Target, a phospholipid/glycerol acyltransferase domain-containing protein from Motiliproteus (possibly one domain of it): MARITCRLLLKLFGWQVDKQVPAAPKYILIGYPHTSNWDFILAMLAKGALNLRFHWVAKDSLFWWPLGPLMRAMGGIPVNRRISTGFIDQLALRYQQQDQLAIVITPEGTRSYRDYWKSGFYHLALAAKVPVALGYIDFPTKRLGIGPLIELSGDLDRDLTTIREFYADKVGLNPKDAGAIQFRKKRNAG

Starting design, an 87-residue minibinder: RKLKEIIEELKGLSAKEFEKYIKLLMKIVEEIDLDPEVRFLLMMIIYMMAKENKEENKNGKNNKDFEEKLEELKEILIAAVEEKEKQ

Co-folded model of the target and the binder:
């Protein structure tokens, strides 16, 4: 029932979901570009349509009563501050303890607009030794889904180049609000 | 109020009667036997559709695409109710 309903709703709005489902039992799922409130609805419809069992991270105020139990049932994980090294370590341990696990990390962040990506997903993937699945939303074509699984090399420039190439033709609802695919760099002299 | 009566009232409405149409759709979503996640997503969808229609009406635009989507959503919900009642 839920799977069929989600598929019908996506079709109703003209959205096509990429039918590819990640083959790996454990991975980090990133979602980009994320520029609108429709992105959450579309992601949850795709989750239902593909019967995916991923979790997602959001600020803890979303989990207050009466929505809390529902958000958790939909896969939500609360965080009371931005993703930190301690939180990354806790998630990495969760990946070690479970046979199947997928957690969505939005590299554009959960709290503020930025001209760059946050590196939490990258560090988590390396620490947990799992691949990164490239989730996408493309509004001009009304396509969304999960693209390739990427094994991170540990060479940041190489890994980000691969990611940029995949997302180069993906456009969100508000393109000017999409974060640049780069991590924050230390300021260098000269 | 019985779900069947709400559905019959909705079948008699045009999508051009937006406020009443939206209210009846929300009542159907509240009453139909749906998974809580699906109900929540449908309510969010209906809310966002109503919000966008109000913005377009302020700009003097007639949103025929919105009316078509309301009719299709109505058909999806009616079919789900009728399928459930056959059991």
């Amino acid at each position: 029932m839920a799977r069929i309903t989600c598929r019908l709703l996506l079709k109703l709005f003209g959205w096509q979901v990429d039918k590819q489902v990640p083959a790996a039992p454990k991975y980090i799922l990133i979602g980009y570009p994320h520029t609108s409130n429709w992105d959450f609805i579309l992601a949850m419809l795709a989750k239902g349509a593909l019967n995916l069992r991923f979790h997602w991270v959001a600020k803890d105020s979303l989990f207050w009563w009466p929505l809390g139990p529902l958000m958790r049932a939909m896969g939500g994980i609360p965080v009371n501050r931005r993703i930190s090294t301690g939180f990354i370590d806790q998630l990495a341990l969760r990946y070690q303890q479970q046979d199947q696990l997928a957690i969505v990390i939005t590299p554009e962040g959960t709290r503020s607009y930025r001209d760059y990506w946050k590196s939490g997903f990258y560090h988590l993937a390396l620490a947990a030794k799992v691949p990164v699945a490239l989730g996408y939303i493309d509004f001009p074509t009304k396509r969304l889904g999960i693209g390739p699984l990427i094994e991170l090399s540990g060479d940041l420039d190489r890994d980000l180049t691969t990611i940029r190439e995949f997302y180069a033709d993906k456009v969100g609802l508000n393109p000017k609000d999409a974060g640049a695919i780069q991590f924050r760099k230390k300021r260098n002299a000269g | 109020r019985k779900l069947k009566e709400i559905i019959e009232e909705l079948k008699g409405l045009s999508a051009k009667e937006f406020e009443k149409y939206i209210k009846l759709l929300m009542k159907i979503v509240e009453e139909i036997d749906l998974d809580p996640e699906v109900r929540f997503l449908l309510m969010m969808i209906i809310y966002m559709m109503a919000k966008e229609n109000k913005e377009e009406n302020k700009n003097g635009k007639n949103n025929k695409d919105f009316e078509e989507k309301l009719e299709e959503l109505k058909e999806i919900l009616i079919a789900a109710v009728e399928e459930k009642e056959k059991q």

The site was a largely hydrophobic, helical surface. The binder's third helix lay across the target's Ala2, Thr5, Leu9, Phe13, Asn37, Trp38, Ile41, Met44, Leu70, Met71 and Met74, while its fourth helix met Leu8, Leu12 and Phe13. All structures and outcomes here came from prediction, and none was measured in a laboratory. Every replacement was made in the binder, and each variant was compared with the best so far, called the working design.

## Variant 1

Glu37→Pro/Leu42→Ile/Lys69→Tyr left computed binding essentially unchanged and was not kept. Pro37 added the target's Leu70 and Ala73 to the existing Met74 contact, Ile42 took over the packing on Leu9, and Tyr69 reached Leu12 as well as Phe13. The extra nonpolar contact brought no net gain.

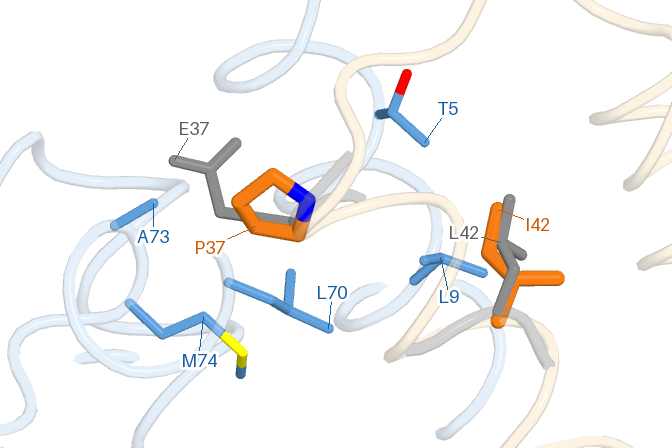
Glu37→Pro and Leu42→Ile near the target's Leu9, Leu70, Ala73 and Met74, with old side chains gray, new ones orange and target residues blue. Each close-up shows one of several predicted models, with close polar atoms joined by dashes; some don't hold up in repeat predictions, and the text doesn't count them.

## Variant 2

With Val38→Phe/Phe40→Asp/Leu73→Thr, computed binding went down sharply, and no reliable complex emerged. The original residues had covered, respectively, the target's Ala2 and Thr5, its Leu70, Met71 and Met74, and its Leu12. Placing a carboxylate against leucine and methionine was a plausible cause, although the other replacements may have contributed.

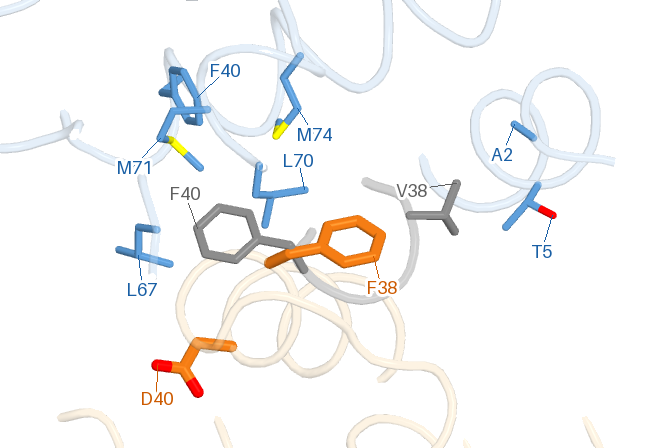
Val38→Phe and Phe40→Asp, overlaid on the earlier pose, near the target's Ala2, Thr5, Leu70, Met71 and Met74.

## Variant 3

Phe40→Leu/Met44→Ile/Ile76→Thr came out far behind in the prediction. The binder's placement became uncertain, so only the old contacts were informative. Leucine offered less surface for the target's Leu70 patch, isoleucine put a stiffer side chain opposite its Ile41, and threonine brought a hydroxyl toward its Leu8 and Leu12. Any of these could have loosened the fit.

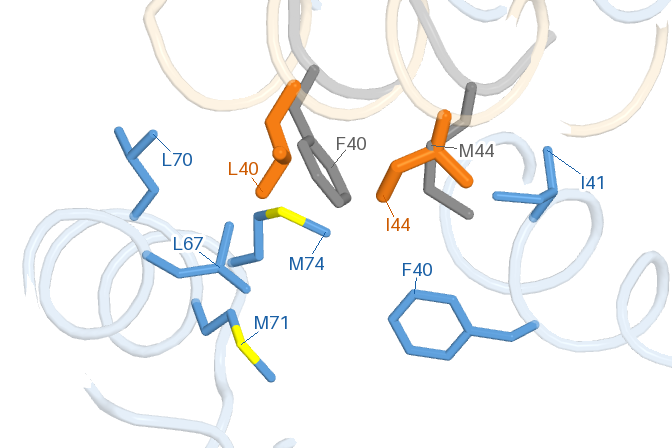
Phe40→Leu and Met44→Ile near the target's Ile41, Leu70, Met71 and Met74.

## Variant 4

Ala15→Pro/Ala80→Leu/Glu83→Ala was predicted to boost binding and became the working design. None of the old residues had steadily touched the target. Leu80 now packed against its Thr5 and Ala83 grazed its Met1, while Pro15 sat in a loop without lasting contact. The longer leucine probably helped by extending the fourth helix's nonpolar face.

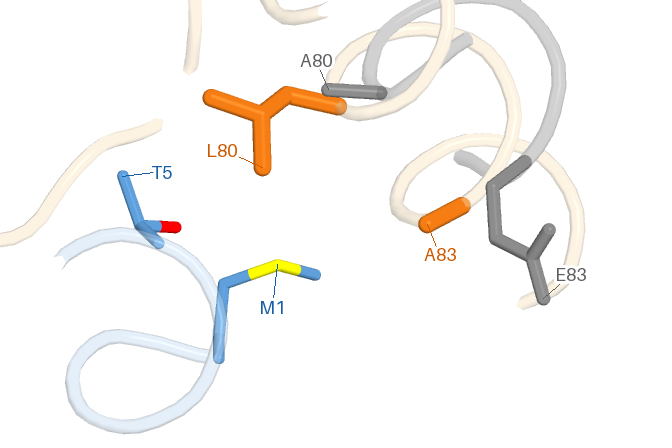
Ala80→Leu and Glu83→Ala beside the target's Met1 and Thr5.

## Variant 5

Leu73→Val/Ile76→Thr/Lys84→His was inferior by the score. Val73 no longer reached the target's Leu12, Thr76 kept Leu12 but lost Leu8, and His84 gave up Met1. New contacts elsewhere, including a hydrogen bond from the binder's Asp35 to the target's Ala2 backbone, apparently could not offset the thinner packing along the fourth helix.

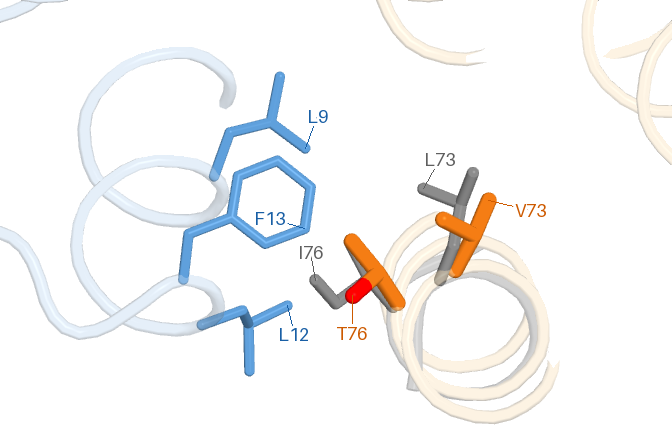
Leu73→Val and Ile76→Thr near the target's Leu9, Leu12 and Phe13, with the old binder superimposed on the new pose.

## Variant 6

Computed binding went up with Glu37→Gln/Val38→Leu/Met48→Glu, and all three were carried forward. Glu48 preserved methionine's packing on the target's Asn37 and Trp38, added Ile41, and hydrogen-bonded to Asn37. Its methylenes and carboxylate seemed well matched to this partly polar spot. Gln37 reached the target's Leu70 in addition to Met74, and Leu38 retained Ala2 and Thr5, so the credit could not be assigned to one change.

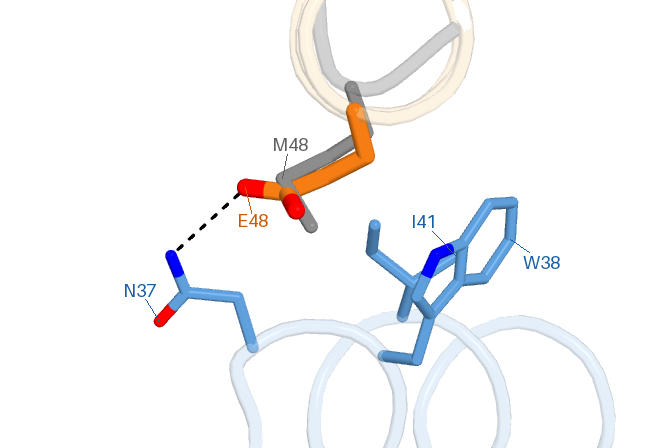
Met48→Glu against the target's Asn37, Trp38 and Ile41.

## Variant 7

Ile45→Arg/Glu48→Arg/Glu72→Asp was predicted to diminish binding greatly and yielded no dependable pose. Ile45 had nestled among the target's Leu9, Phe13, Trp38, Ile41 and Leu45, probably a costly place to bury a charge. The variant also removed the carboxylate paired with the target's Asn37 and shortened the side chain resting on its Leu12.

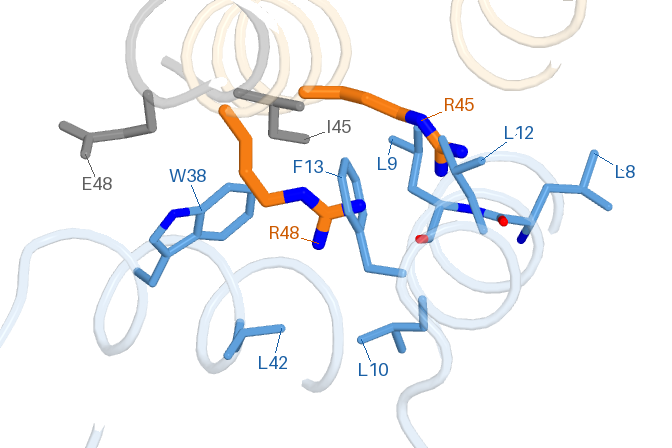
Ile45→Arg and Glu48→Arg, placed on the earlier pose, near the target's Leu9, Phe13 and Trp38.

## Variant 8

Phe18→Lys/Arg39→Lys/Glu72→Gly came out ahead in the prediction and was adopted as the working design. Positions 18 and 39 had no steady target contact before or after. Gly72 only brushed the target's Leu12, where glutamate had packed, and the binder's Ile76 gained Leu9 while several other contacts lapsed. The contacts did not clearly explain the improvement.

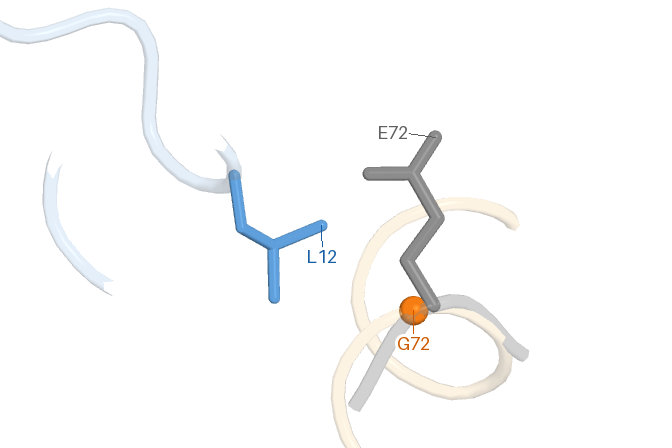
Glu72→Gly opposite the target's Leu12.

## Variant 9

Leu42→Val/Glu52→Leu/Lys69→Leu proved far inferior by the score, with no trustworthy binding arrangement. Valine offered less reach toward the target's Leu9, and Leu52 could not reproduce glutamate's hydrogen bond to its Trp38. Lys69 had lain on the target's Phe13 and near its Lys142, but any relief of that charge repulsion was evidently insufficient.

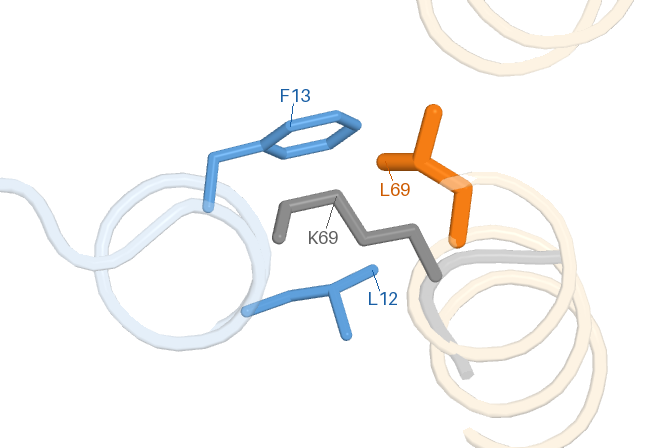
Lys69→Leu, superimposed on the earlier pose, near the target's Leu12 and Phe13.

## Variant 10

Computed binding went down steeply for Leu42→Gln/Glu52→Pro/Gln87→Met, and the complex could not be modelled with confidence. Gln42 put an amide where leucine had met the target's Leu9. Pro52 removed the partner for its Trp38 and may have distorted the third helix. Both seemed likelier causes than the change at Gln87, which had only skimmed the target's Met1.

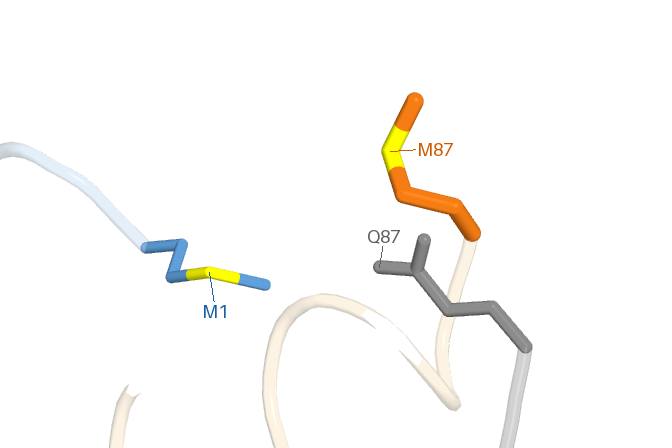
Gln87→Met beside the target's Met1, overlaid on the earlier pose.

## Variant 11

The Pro36→Ala/Phe40→Ser/Met44→Lys variant fell behind in the prediction. Ala36 touched the target's Leu70 as lightly as proline had, and Lys44 maintained packing on the target's Phe40 and Ile41, though with an added charge. Ser40 abandoned the target's Leu70, Met71 and Met74 altogether, again suggesting that this patch needed a large hydrophobic partner.

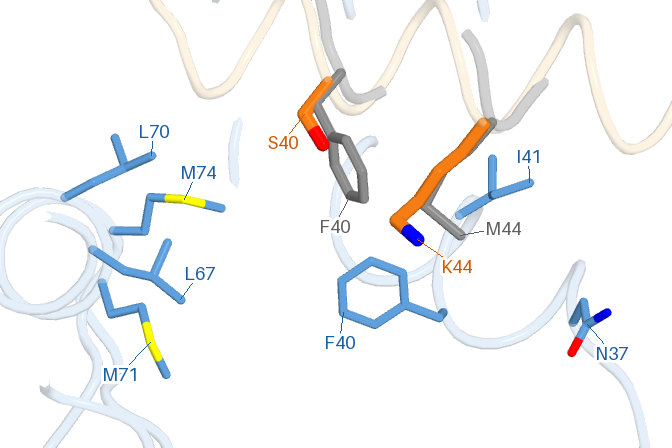
Phe40→Ser and Met44→Lys near the target's Phe40, Ile41, Leu70, Met71 and Met74.

## Variant 12

Glu56→Lys/Lys64→Ser/Glu68→Lys scored about level with the working design, which stayed in place. Positions 56 and 64 made no persistent target contact, and position 68 only grazed the target's Leu12 with either charge. These peripheral positions appeared tolerant of polar substitutions.

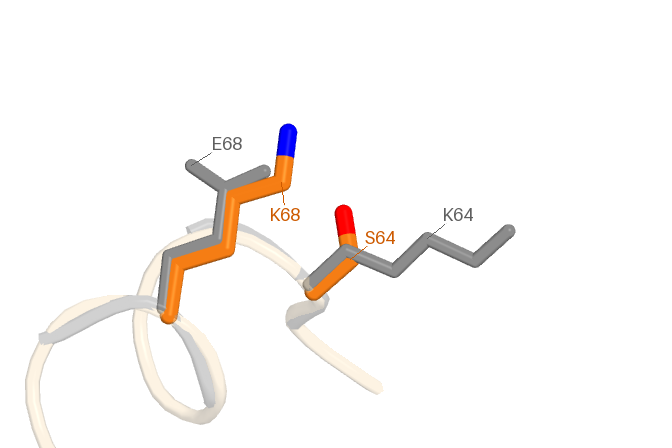
Glu68→Lys and Lys64→Ser, with no target residue near enough to be drawn.

## Variant 13

Ile28→Phe/Glu30→Ala/Gly72→Lys was predicted to diminish binding. Positions 28 and 30, in the second helix, remained out of steady contact. Lys72 packed on the target's Leu12, as the binder's Lys69 and Leu73 now did, but its Ile45 and Ile76 both lost the target's Leu9. The binder may have shifted toward Leu12 at the expense of more valuable packing.

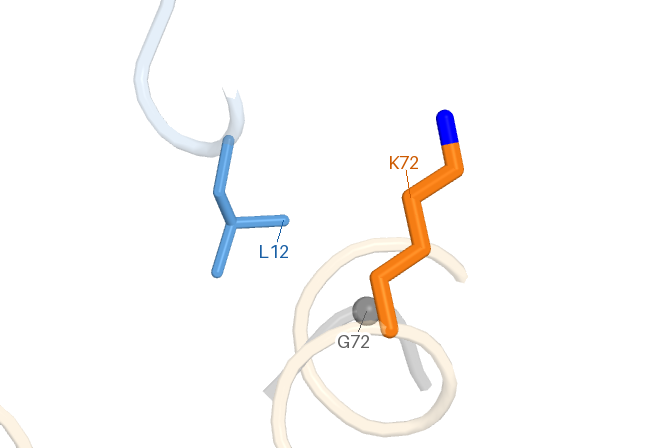
Gly72→Lys against the target's Leu12.

## Variant 14

With Gln37→Asn/Leu41→Ala/Glu52→Leu, computed binding went down. In the working design, Gln37 had hydrogen-bonded to the target's Ala73 backbone; the shorter Asn37 lost that bond and traded Leu70 for the target's Met44. Ala41 made only faint contact where leucine had packed on the target's Met44 and Met74, and Leu52 lost Trp38. Each loss could have contributed.

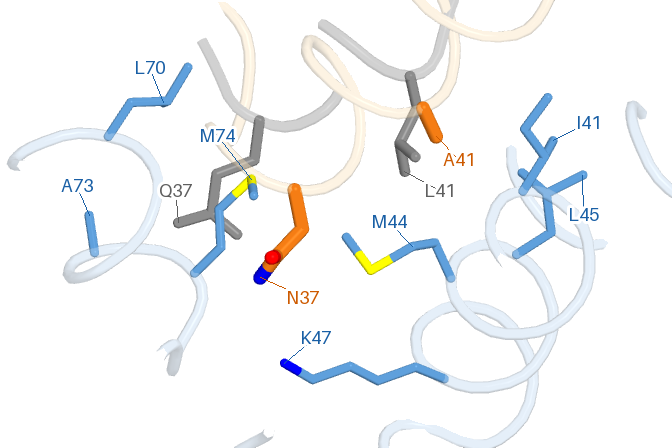
Gln37→Asn and Leu41→Ala near the target's Met44, Leu70, Ala73 and Met74.

## Variant 15

Gln37→Met/Glu48→Phe/Ala83→Lys came out behind in the prediction. Met37 retained only the target's Met74, and Phe48 packed on the same residues as glutamate but could not hydrogen-bond to Asn37. Lys83 gained packing on the target's Met1, while the binder's Lys84 lost Met1 and its Leu80 lost Thr5. Nonpolar bulk seemed a poor substitute for the hydrogen bonds.

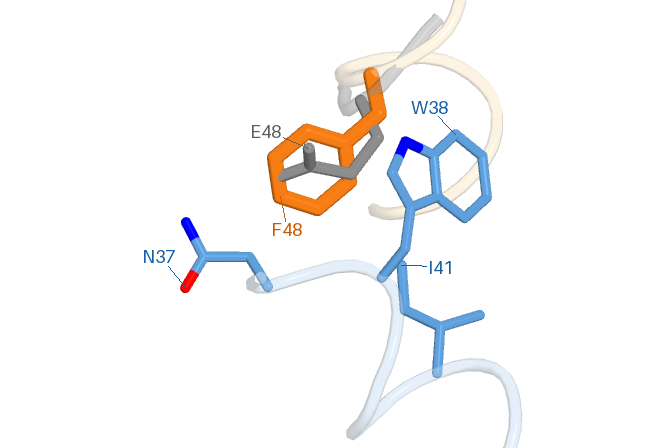
Glu48→Phe against the target's Asn37, Trp38 and Ile41.

## What the target favored

The best design overall was variant 8, which also carried the replacements from variants 4 and 6. It was far superior to the start by the score, and its interface was predicted with confidence.

Final sequence: RKLKEIIEELKGLSPKEKEKYIKLLMKIVEEIDLDPQLKFLLMMIIYEMAKENKEENKNGKNNKDFEEKLEGLKEILIALVEAKEKQ

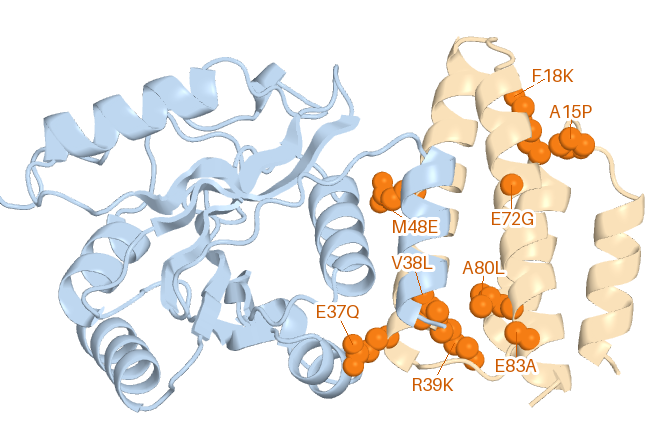
The final complex, with the target pale blue, the binder pale orange and side chains differing from the start as orange spheres.

Because replacements came in groups, preferences at single positions remained inferences. The predictions favored a hydrophobic third helix: Phe40 over the target's Leu70, Met71 and Met74, Leu41 on its Met44 and Met74, leucine or isoleucine at 42 on its Leu9, Met44 on its Phe40 and Ile41, and Ile45 among its Leu9, Phe13, Trp38 and Ile41. On the fourth helix, they favored Ile76 and Leu80 against the target's N-terminal residues, with Leu73 retained and glycine acceptable at 72.

Around this core, the predictions favored polar side chains long enough to hydrogen-bond: Gln37 to the target's Ala73 backbone, Glu48 to its Asn37 and Glu52 to its Trp38. They argued against shrinking the hydrophobic anchors, putting charges in their place, or exchanging the two glutamates for nonpolar residues.